A fatty acid-binding protein poses a mixed chemical problem. Its fold holds a greasy ligand, yet the site offers a binder hydrophobic side chains interspersed with charges, threonine-rich strands and polar backbone groups. A binder has to cover the nonpolar surface while finding partners for the polar groups it shields from water.

The target is the liver-like fatty acid-binding protein from Asteroidea: MAQFNGKYKLDPDNSQNLEEFMKALGVSEEMRKIGSSVVPEVTIETADGKHFKMTTVTTYTTVVVEFNLGEEQEITTADGRKTKNVYTLDGTTLKHVETPADGNGPTATYNRTLNAAGDIEMVMTTGSVVAKRLYKKL

The starting design is a 71-residue minibinder: MSDEEREKFAKAAFAFFLQTMFGTPGFGPGVRIELNKDRPGNSEEDLLALAIEIFRSMTPEQRERFLRFLQ

The predicted pose of the binder on its target:
Amino acid sequence: MAQFNGKYKLDPDNSQNLEEFMKALGVSEEMRKIGSSVVPEVTIETADGKHFKMTTVTTYTTVVVEFNLGEEQEITTADGRKTKNVYTLDGTTLKHVETPADGNGPTATYNRTLNAAGDIEMVMTTGSVVAKRLYKKL
Amino acid sequence: MSDEEREKFAKAAFAFFLQTMFGTPGFGPGVRIELNKDRPGNSEEDLLALAIEIFRSMTPEQRERFLRFLQ
């Protein structure tokens, strides 16, 4: 189950519905300007197909996320909201579901599907708003 | 602000930015964030200035929650 192992780079020219998604998240014009120059590279690693390590590198930061499939973990968002997070694998899709721990607010999902080229098509939802981004395999 | 307080603020602001823009998770078991201070243009002063811009781009409700969490 190492099908996702590799390094991927965001393709800034292959996004769908990002403007509506950003509006749904309350993202200001100032924040969008800051983000327009950021092109993350993501490395995905798993040895056993159950424990995953995702390393996201940008100009400014390196973030490492480790998780076990099917295991719920509580994450506090950077603006202080407690969320429950579960990653699962469904065929070629690595699913991530984030729900508010207190039941107040929308479910968010971040689903990563491998396509025939070996790229990751990432589908993001917040409530009913859906956006799509492409991460090209390096 | 002490050096430690500035770094904590900057890490939190960039975590907020990354989560908002790219959907990375926030803070918790299995999540680590580091500032890439060794890169050209990423002095501690420059990163702090950008972190302040990120903070100012938040809604008042987001800023209140962010400050409460940061303490």

All structures here are computed, and every outcome reflects a prediction about the interface rather than a measurement of binding. Each mutant is compared with the baseline, the best design up to that point. Target residues are always marked as such; all others belong to the binder.

## Mutant 1

What does Phe14Met/Phe22Arg/Arg32Lys/Ser57Val do to the starting design?

Result: Predicted affinity falls sharply. Phe22, at the end of the first helix, rests against target Leu10, Val38, Pro40 and Arg133, whereas arginine only grazes target Tyr110 and Met122. Val57 also loses a backbone hydrogen bond to target Ser28. Replacing a well-packed ring with a charge is a plausible cost, though four simultaneous mutations leave the cause open.

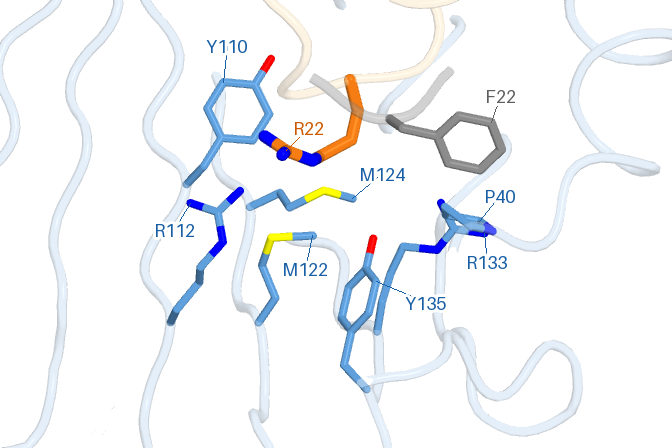
Phe22Arg is shown with the old side chain gray, the new one orange, and target residues including Pro40, Tyr110 and Arg133 blue. The close-ups each come from a single predicted structure, whose polar contacts are dashed; a bond that most other predictions lack is treated as absent in the text.

## Mutant 2

How does Arg32Met/Asn36Leu, in the binder's strand and the following loop, fare?

Result: The calculation strongly disfavors it. In the baseline, Arg32 pairs its backbone with target Val64, and Asn36 hydrogen-bonds to target Thr58, Tyr60, Thr61 and Thr62. Leucine's side chain cannot make such bonds, which may explain the loss, but the mutant cannot be placed reliably, so its contacts are unknown.

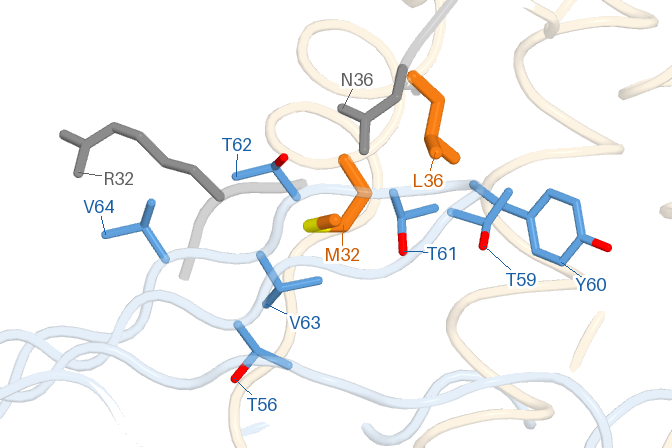
Asn36Leu and Arg32Met are laid onto the earlier design's pose, beside target Thr59 through Val64.

## Mutant 3

What follows from Gly23Lys/Ile33Leu?

Result: Predicted affinity rises, and this becomes the baseline. Gly23, just past the first helix, hardly reaches target Tyr110; lysine lies against both that ring and target Phe21, perhaps using its long hydrocarbon stem. Neighboring Thr24 gains contact with target Thr56. In the strand, Leu33 keeps target Val63 but leaves target Thr61. Either mutation could be responsible.

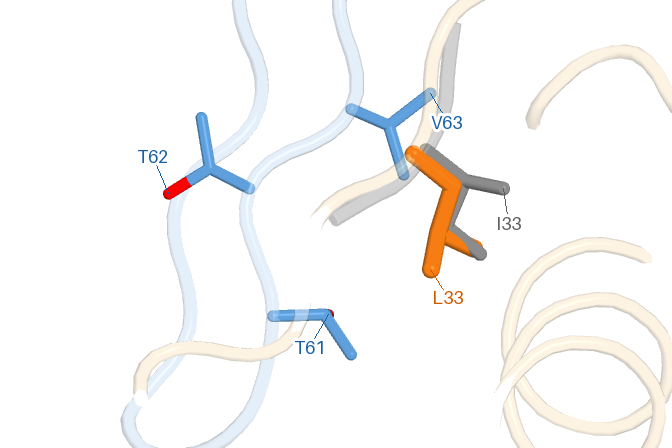
Ile33Leu appears beside target Thr61, Thr62 and Val63.

## Mutant 4

What happens when two first-helix residues trade places in Leu18Phe/Phe22Leu?

Result: The swap is predicted to destabilize the complex severely. Phe18 extends its reach from target Thr61 to target Val38, Thr58 and Tyr60, but Leu22 retains only target Pro40. A ring one turn earlier apparently cannot stand in for the ring at position 22.

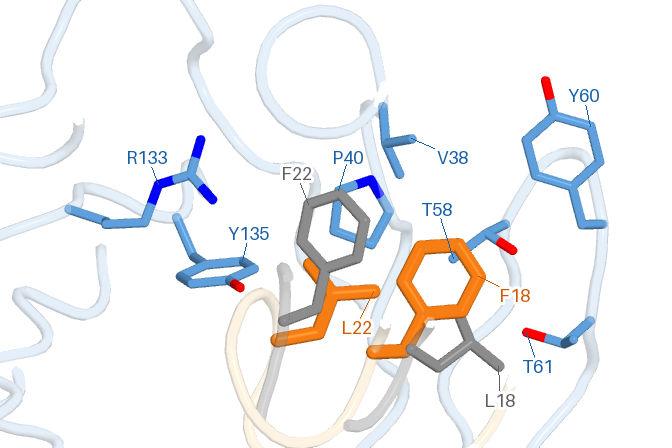
Phe22Leu and Leu18Phe are drawn with target Val38, Pro40, Tyr60 and Arg133.

## Mutant 5

How does the calculation respond to Ser57Asn/Gln62Asn, in the second and third helices?

Result: The mutant underperforms in silico. Asn57 keeps serine's contacts and adds a hydrogen bond to target Ser28. Asn62, shorter than glutamine, loses the bond to the backbone of target Gly26, and Glu53 now lies near the like-charged target Glu30. These costs may outweigh the added bond.

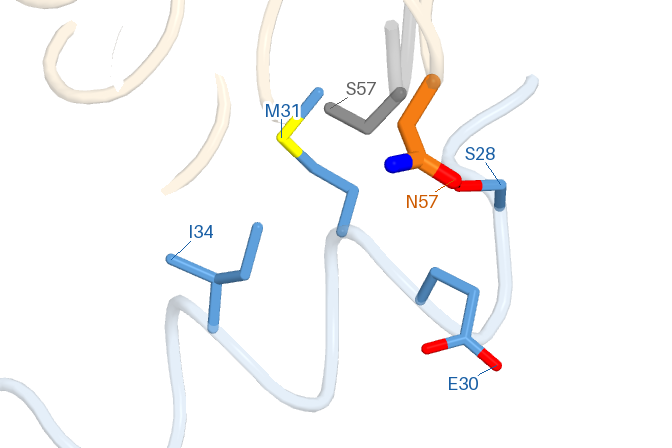
Ser57Asn is shown near target Ser28, Glu30, Met31 and Ile34.

## Mutant 6

What is the effect of Thr24Tyr/Glu34Asn/Leu47Phe/Arg65Lys?

Result: Predicted affinity drops steeply. Asn34 and Phe47 preserve the earlier contacts, and Tyr24 adds a hydrogen bond to target Thr56. In the third helix, however, Lys65 loses arginine's salt bridge to target Asp79, and elsewhere Phe22 separates from target Leu10. The lost bridge may contribute: lysine keeps the charge but lacks arginine's reach and forked hydrogen-bonding group.

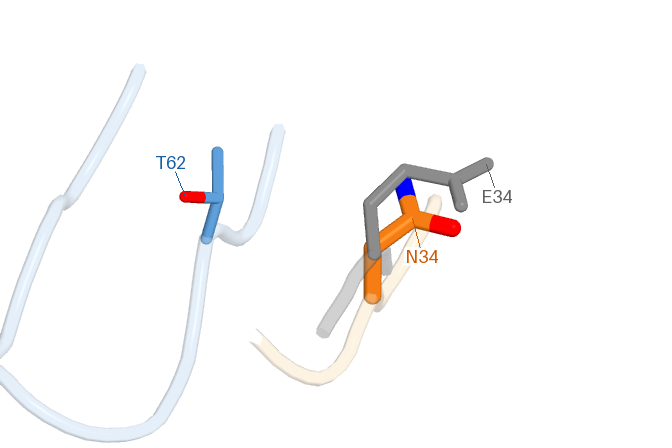
Glu34Asn sits alongside target Thr62.

## Mutant 7

Where does Gln19Val/Met21Tyr/Lys23Trp/Phe69Tyr stand against the baseline?

Result: It is heavily disfavored by the calculation. Val19 gives up glutamine's hydrogen bond to the backbone of target Ala78. Tyr21 bonds to the backbone of target Gly35 and Ser36 but loses its own backbone bond to target Arg133. Trp23 leaves target Phe21, Tyr69 keeps only target Thr76, and Phe22 loses target Leu10 and Arg133. Bulky neighbors may be displacing Phe22.

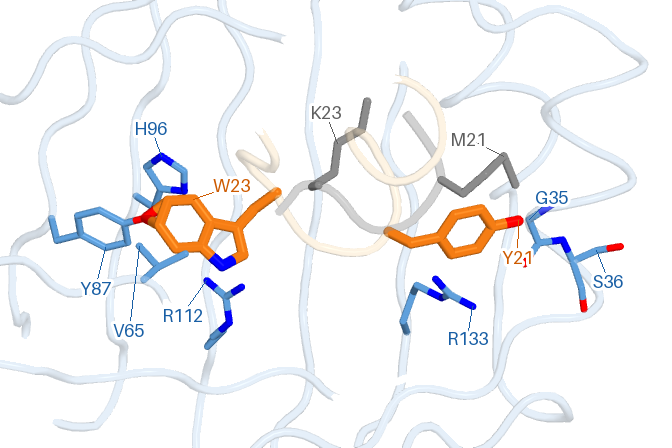
Met21Tyr and Lys23Trp appear with target Gly35, Ser36, His96 and Arg133.

## Mutant 8

What comes of shrinking two side chains with Lys23Gly/Ser57Ala?

Result: Predicted affinity is essentially unchanged, and the baseline stays. Gly23 gives up lysine's aromatic contacts, while Ala57 keeps the backbone bond to target Ser28 and the packing against target Glu30 and Met31. Both the lysine and the serine hydroxyl may be dispensable, unless the two mutations offset each other.

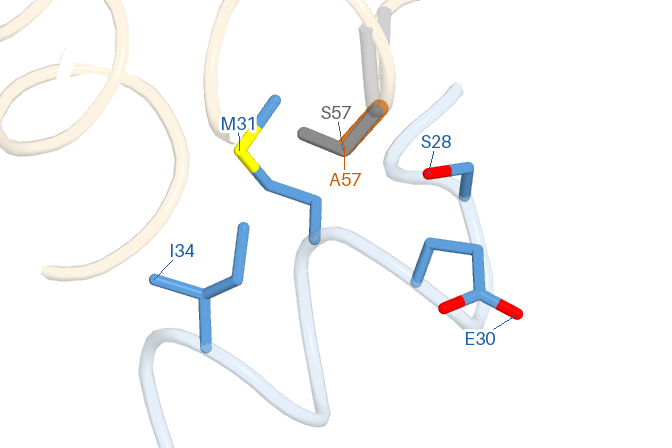
Ser57Ala is drawn beside target Ser28, Glu30, Met31 and Ile34.

## Mutant 9

How does the interface take Leu18Thr/Pro25Val?

Result: The pair underperforms by a wide margin in silico. Leu18 packs against target Thr61, which the shorter, more polar threonine merely brushes. Val25 keeps target Val65 and adds target Ile75. The contacts explain little of so large a loss; weaker helix formation by threonine, or a looser loop without proline, might contribute.

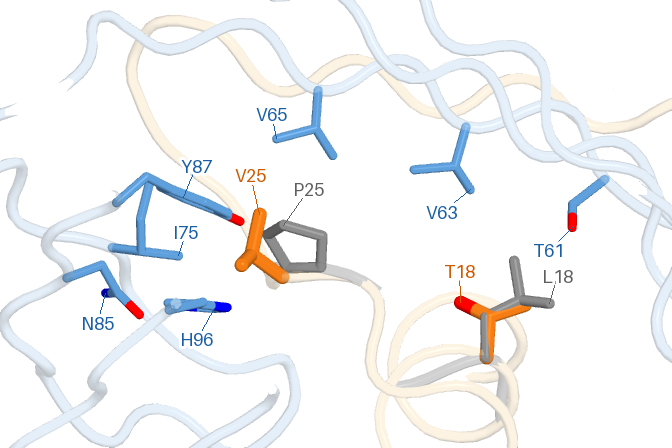
Pro25Val and Leu18Thr are shown with target Thr61, Val63, Val65 and Ile75.

## Mutant 10

What does the calculation make of Phe22Met/Arg32Ile?

Result: It predicts a much less stable complex. Met22 touches target Pro40 and Thr58 but loses target Leu10, Val38 and Arg133, and the backbone bond from Met21 to target Arg133 disappears. Ile32 remains hydrogen-bonded to target Val64 without packing against it. Hydrophobicity alone seems insufficient at position 22.

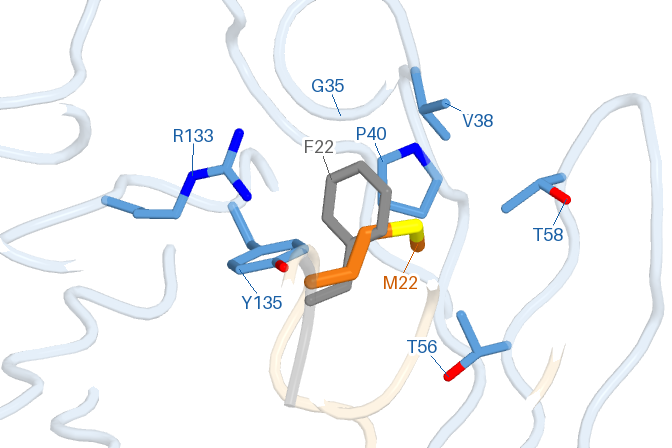
Phe22Met appears among target Val38, Pro40, Thr58 and Arg133.

## Mutant 11

How does Phe22Ala/Pro29Asp compare with the baseline?

Result: Predicted affinity falls a long way. Alanine's methyl group scarcely reaches target Pro40 and Arg133, while loop position 29 has only glancing contact with the target before and after. The vacated ring site is the likelier cause, although removing proline could also alter the loop.

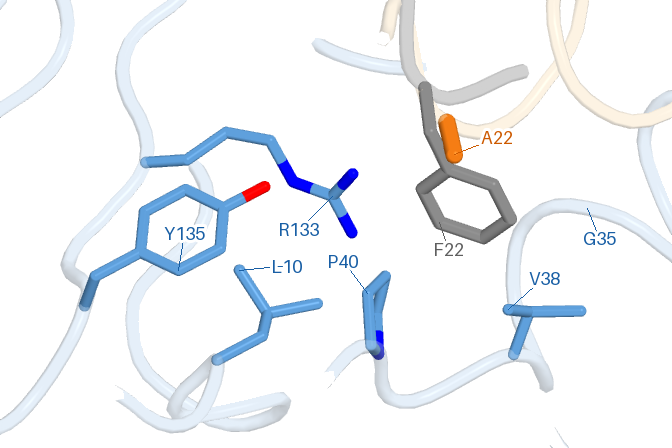
Phe22Ala is drawn with target Leu10, Val38, Pro40 and Arg133.

## Mutant 12

What happens with Thr20Glu/Ser57Ala?

Result: The pair is predicted to stabilize the complex, and both mutations enter the baseline. Glu20, in the first helix, keeps threonine's contact with target Val27 and adds a salt bridge to target Arg81. Ala57 again preserves serine's contacts. Since Ser57Ala was also part of the neutral mutant 8, the new charge pair is the more probable source of the gain, though it is not tested alone.

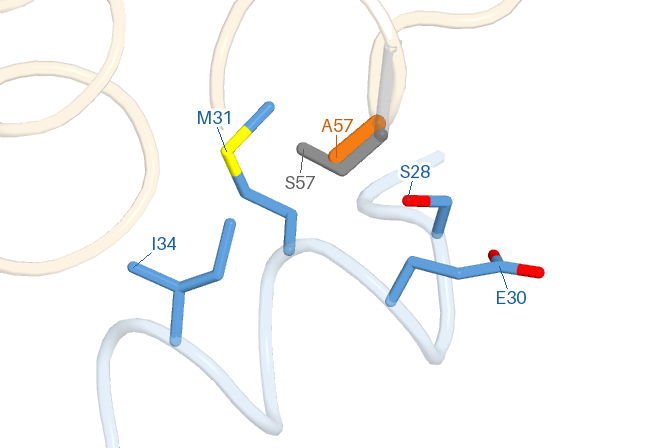
Ser57Ala is shown against target Ser28, Glu30, Met31 and Ile34.

## Mutant 13

Which way does Met21Phe/Phe69Arg move the prediction?

Result: Predicted affinity falls. Phe21 exchanges target Met31 for target Met22 and keeps the backbone bond to target Arg133, but adjacent Phe22 loses target Leu10. In the third helix, Arg69 retains target Ala78 and Gly80 while losing target Thr76 and Asp79. A flat ring may cover that stretch better than a flexible, charged chain.

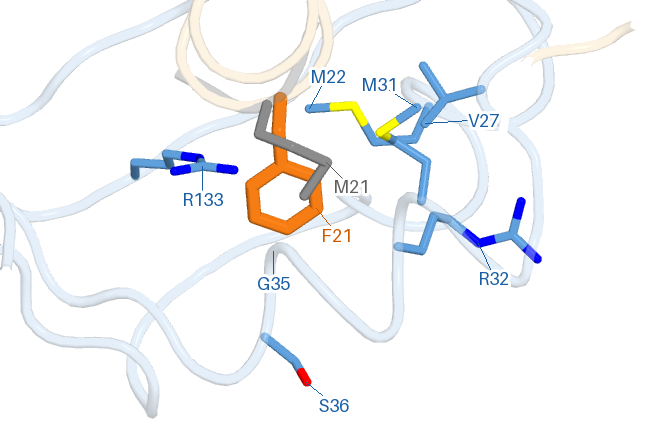
Met21Phe appears with target Met22, Met31, Arg32 and Arg133.

## Mutant 14

What does Leu18Val/Pro25Tyr/Phe27His/Phe69Gln bring?

Result: The calculation disfavors it. Tyr25 forms hydrogen bonds to target Asn85 and Glu98, but His27 loses the backbone pairing with target Thr76. Val18 only skims target Thr61, and Gln69 keeps just target Gly80. The new polar bonds, which carry a cost in shedding water, apparently do not repay these losses.

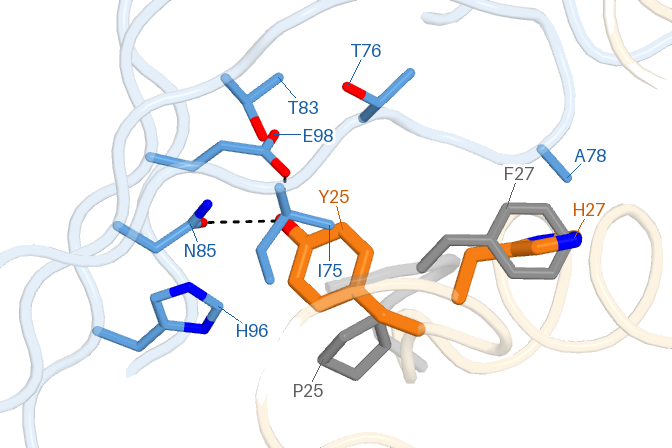
Pro25Tyr and Phe27His are drawn near target Thr76, Ala78, Asn85 and Glu98.

## Mutant 15

How does Glu20Arg/Met21Phe/Lys23Gly/Ala57Ser perform?

Result: It greatly underperforms the baseline in silico. Arg20 finds a salt bridge with target Asp79, but puts a positive charge beside target Arg81, glutamate's former partner. Phe21 loses the backbone bond to target Arg133, Phe22 leaves target Leu10 and Arg133, and Ser57 lacks the bond to target Ser28. Repulsion and crowding near Phe22 could both contribute.

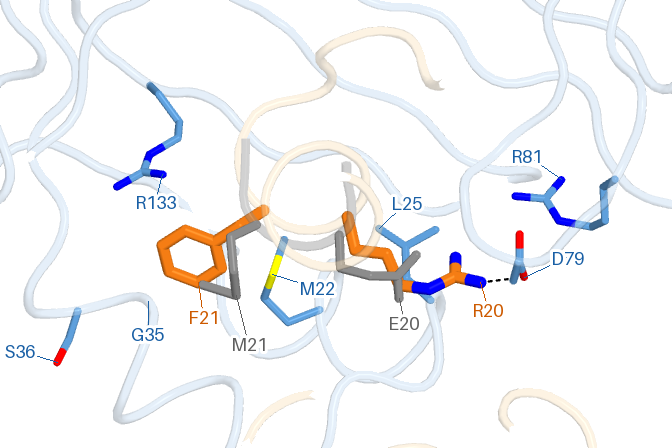
Met21Phe and Glu20Arg are shown with target Met22, Asp79, Arg81 and Arg133.

## Mutant 16

What follows from Phe17Leu/Gln19Arg/Thr24Val/Gly26Ala, in the first helix and its adjoining loop?

Result: The mutant outperforms the baseline in silico and replaces it. Arg19 trades the hydrogen bond to target Ala78 for a salt bridge with target Glu98, despite lying near target Arg81. Val24 adds target Thr56 to its contact with target Val63, and Ala26 settles against target Thr77. Leu17 keeps target Met31 and Ile34 but releases target Gly35 and Val38. The bridge and closer loop packing plausibly help, but the gain belongs to the set.

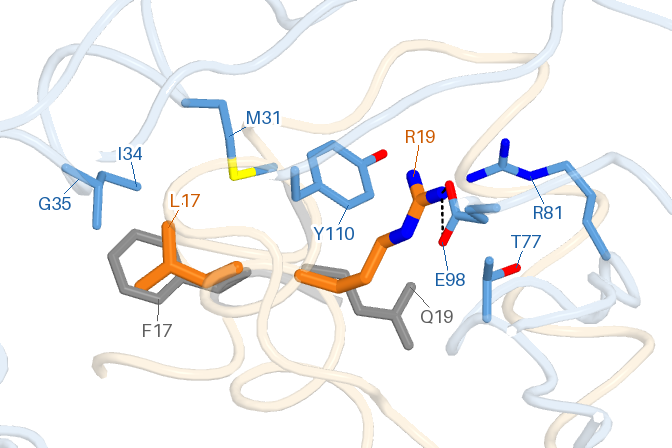
Phe17Leu and Gln19Arg appear with target Met31, Ile34, Arg81 and Glu98.

## The final design

Mutant 16 is the best overall, with predicted affinity far above the start. It carries Phe17Leu/Gln19Arg/Thr20Glu/Gly23Lys/Thr24Val/Gly26Ala/Ile33Leu/Ser57Ala.

Its sequence is: MSDEEREKFAKAAFAFLLREMFKVPAFGPGVRLELNKDRPGNSEEDLLALAIEIFRAMTPEQRERFLRFLQ

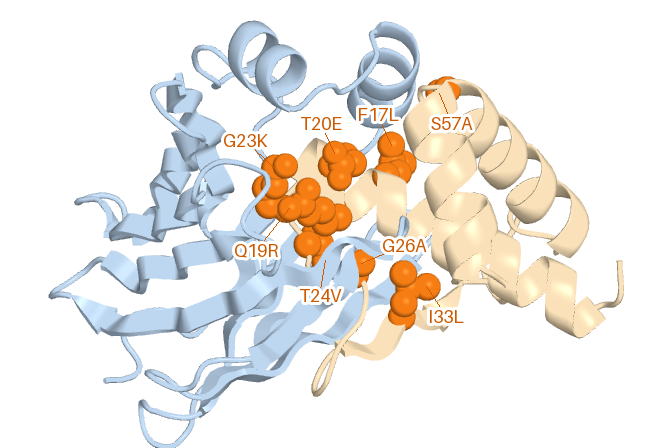
The final complex shows the target in pale blue and the binder in pale orange, with side chains that differ from the start as orange spheres.

## What this target wants

Because every mutant combines mutations, preferences at single positions are inferences. Most consistently, the predictions favor phenylalanine at position 22, against target Leu10, Val38, Pro40 and Arg133: every mutant replacing it fares far worse. They also favor keeping Leu18, Pro25 and a flexible Met21 nearby, and an aromatic Phe69 over target Thr76 to Gly80.

Around this packing, the favored designs pair the backbone of positions 30, 32 and 34 with the target's strand and keep Asn36 for hydrogen bonding. The best matches charges, with Arg19 facing target Glu98, Glu20 facing target Arg81, and Arg65 facing target Asp79. Small nonpolar residues fit positions 24, 26 and 57.

The predictions argue against rings at position 21, shorter side chains at 18, a positive charge at 20, leucine at 36 and lysine at 65. New contacts tend not to be favored when they come at the expense of Phe22's packing or existing backbone hydrogen bonds.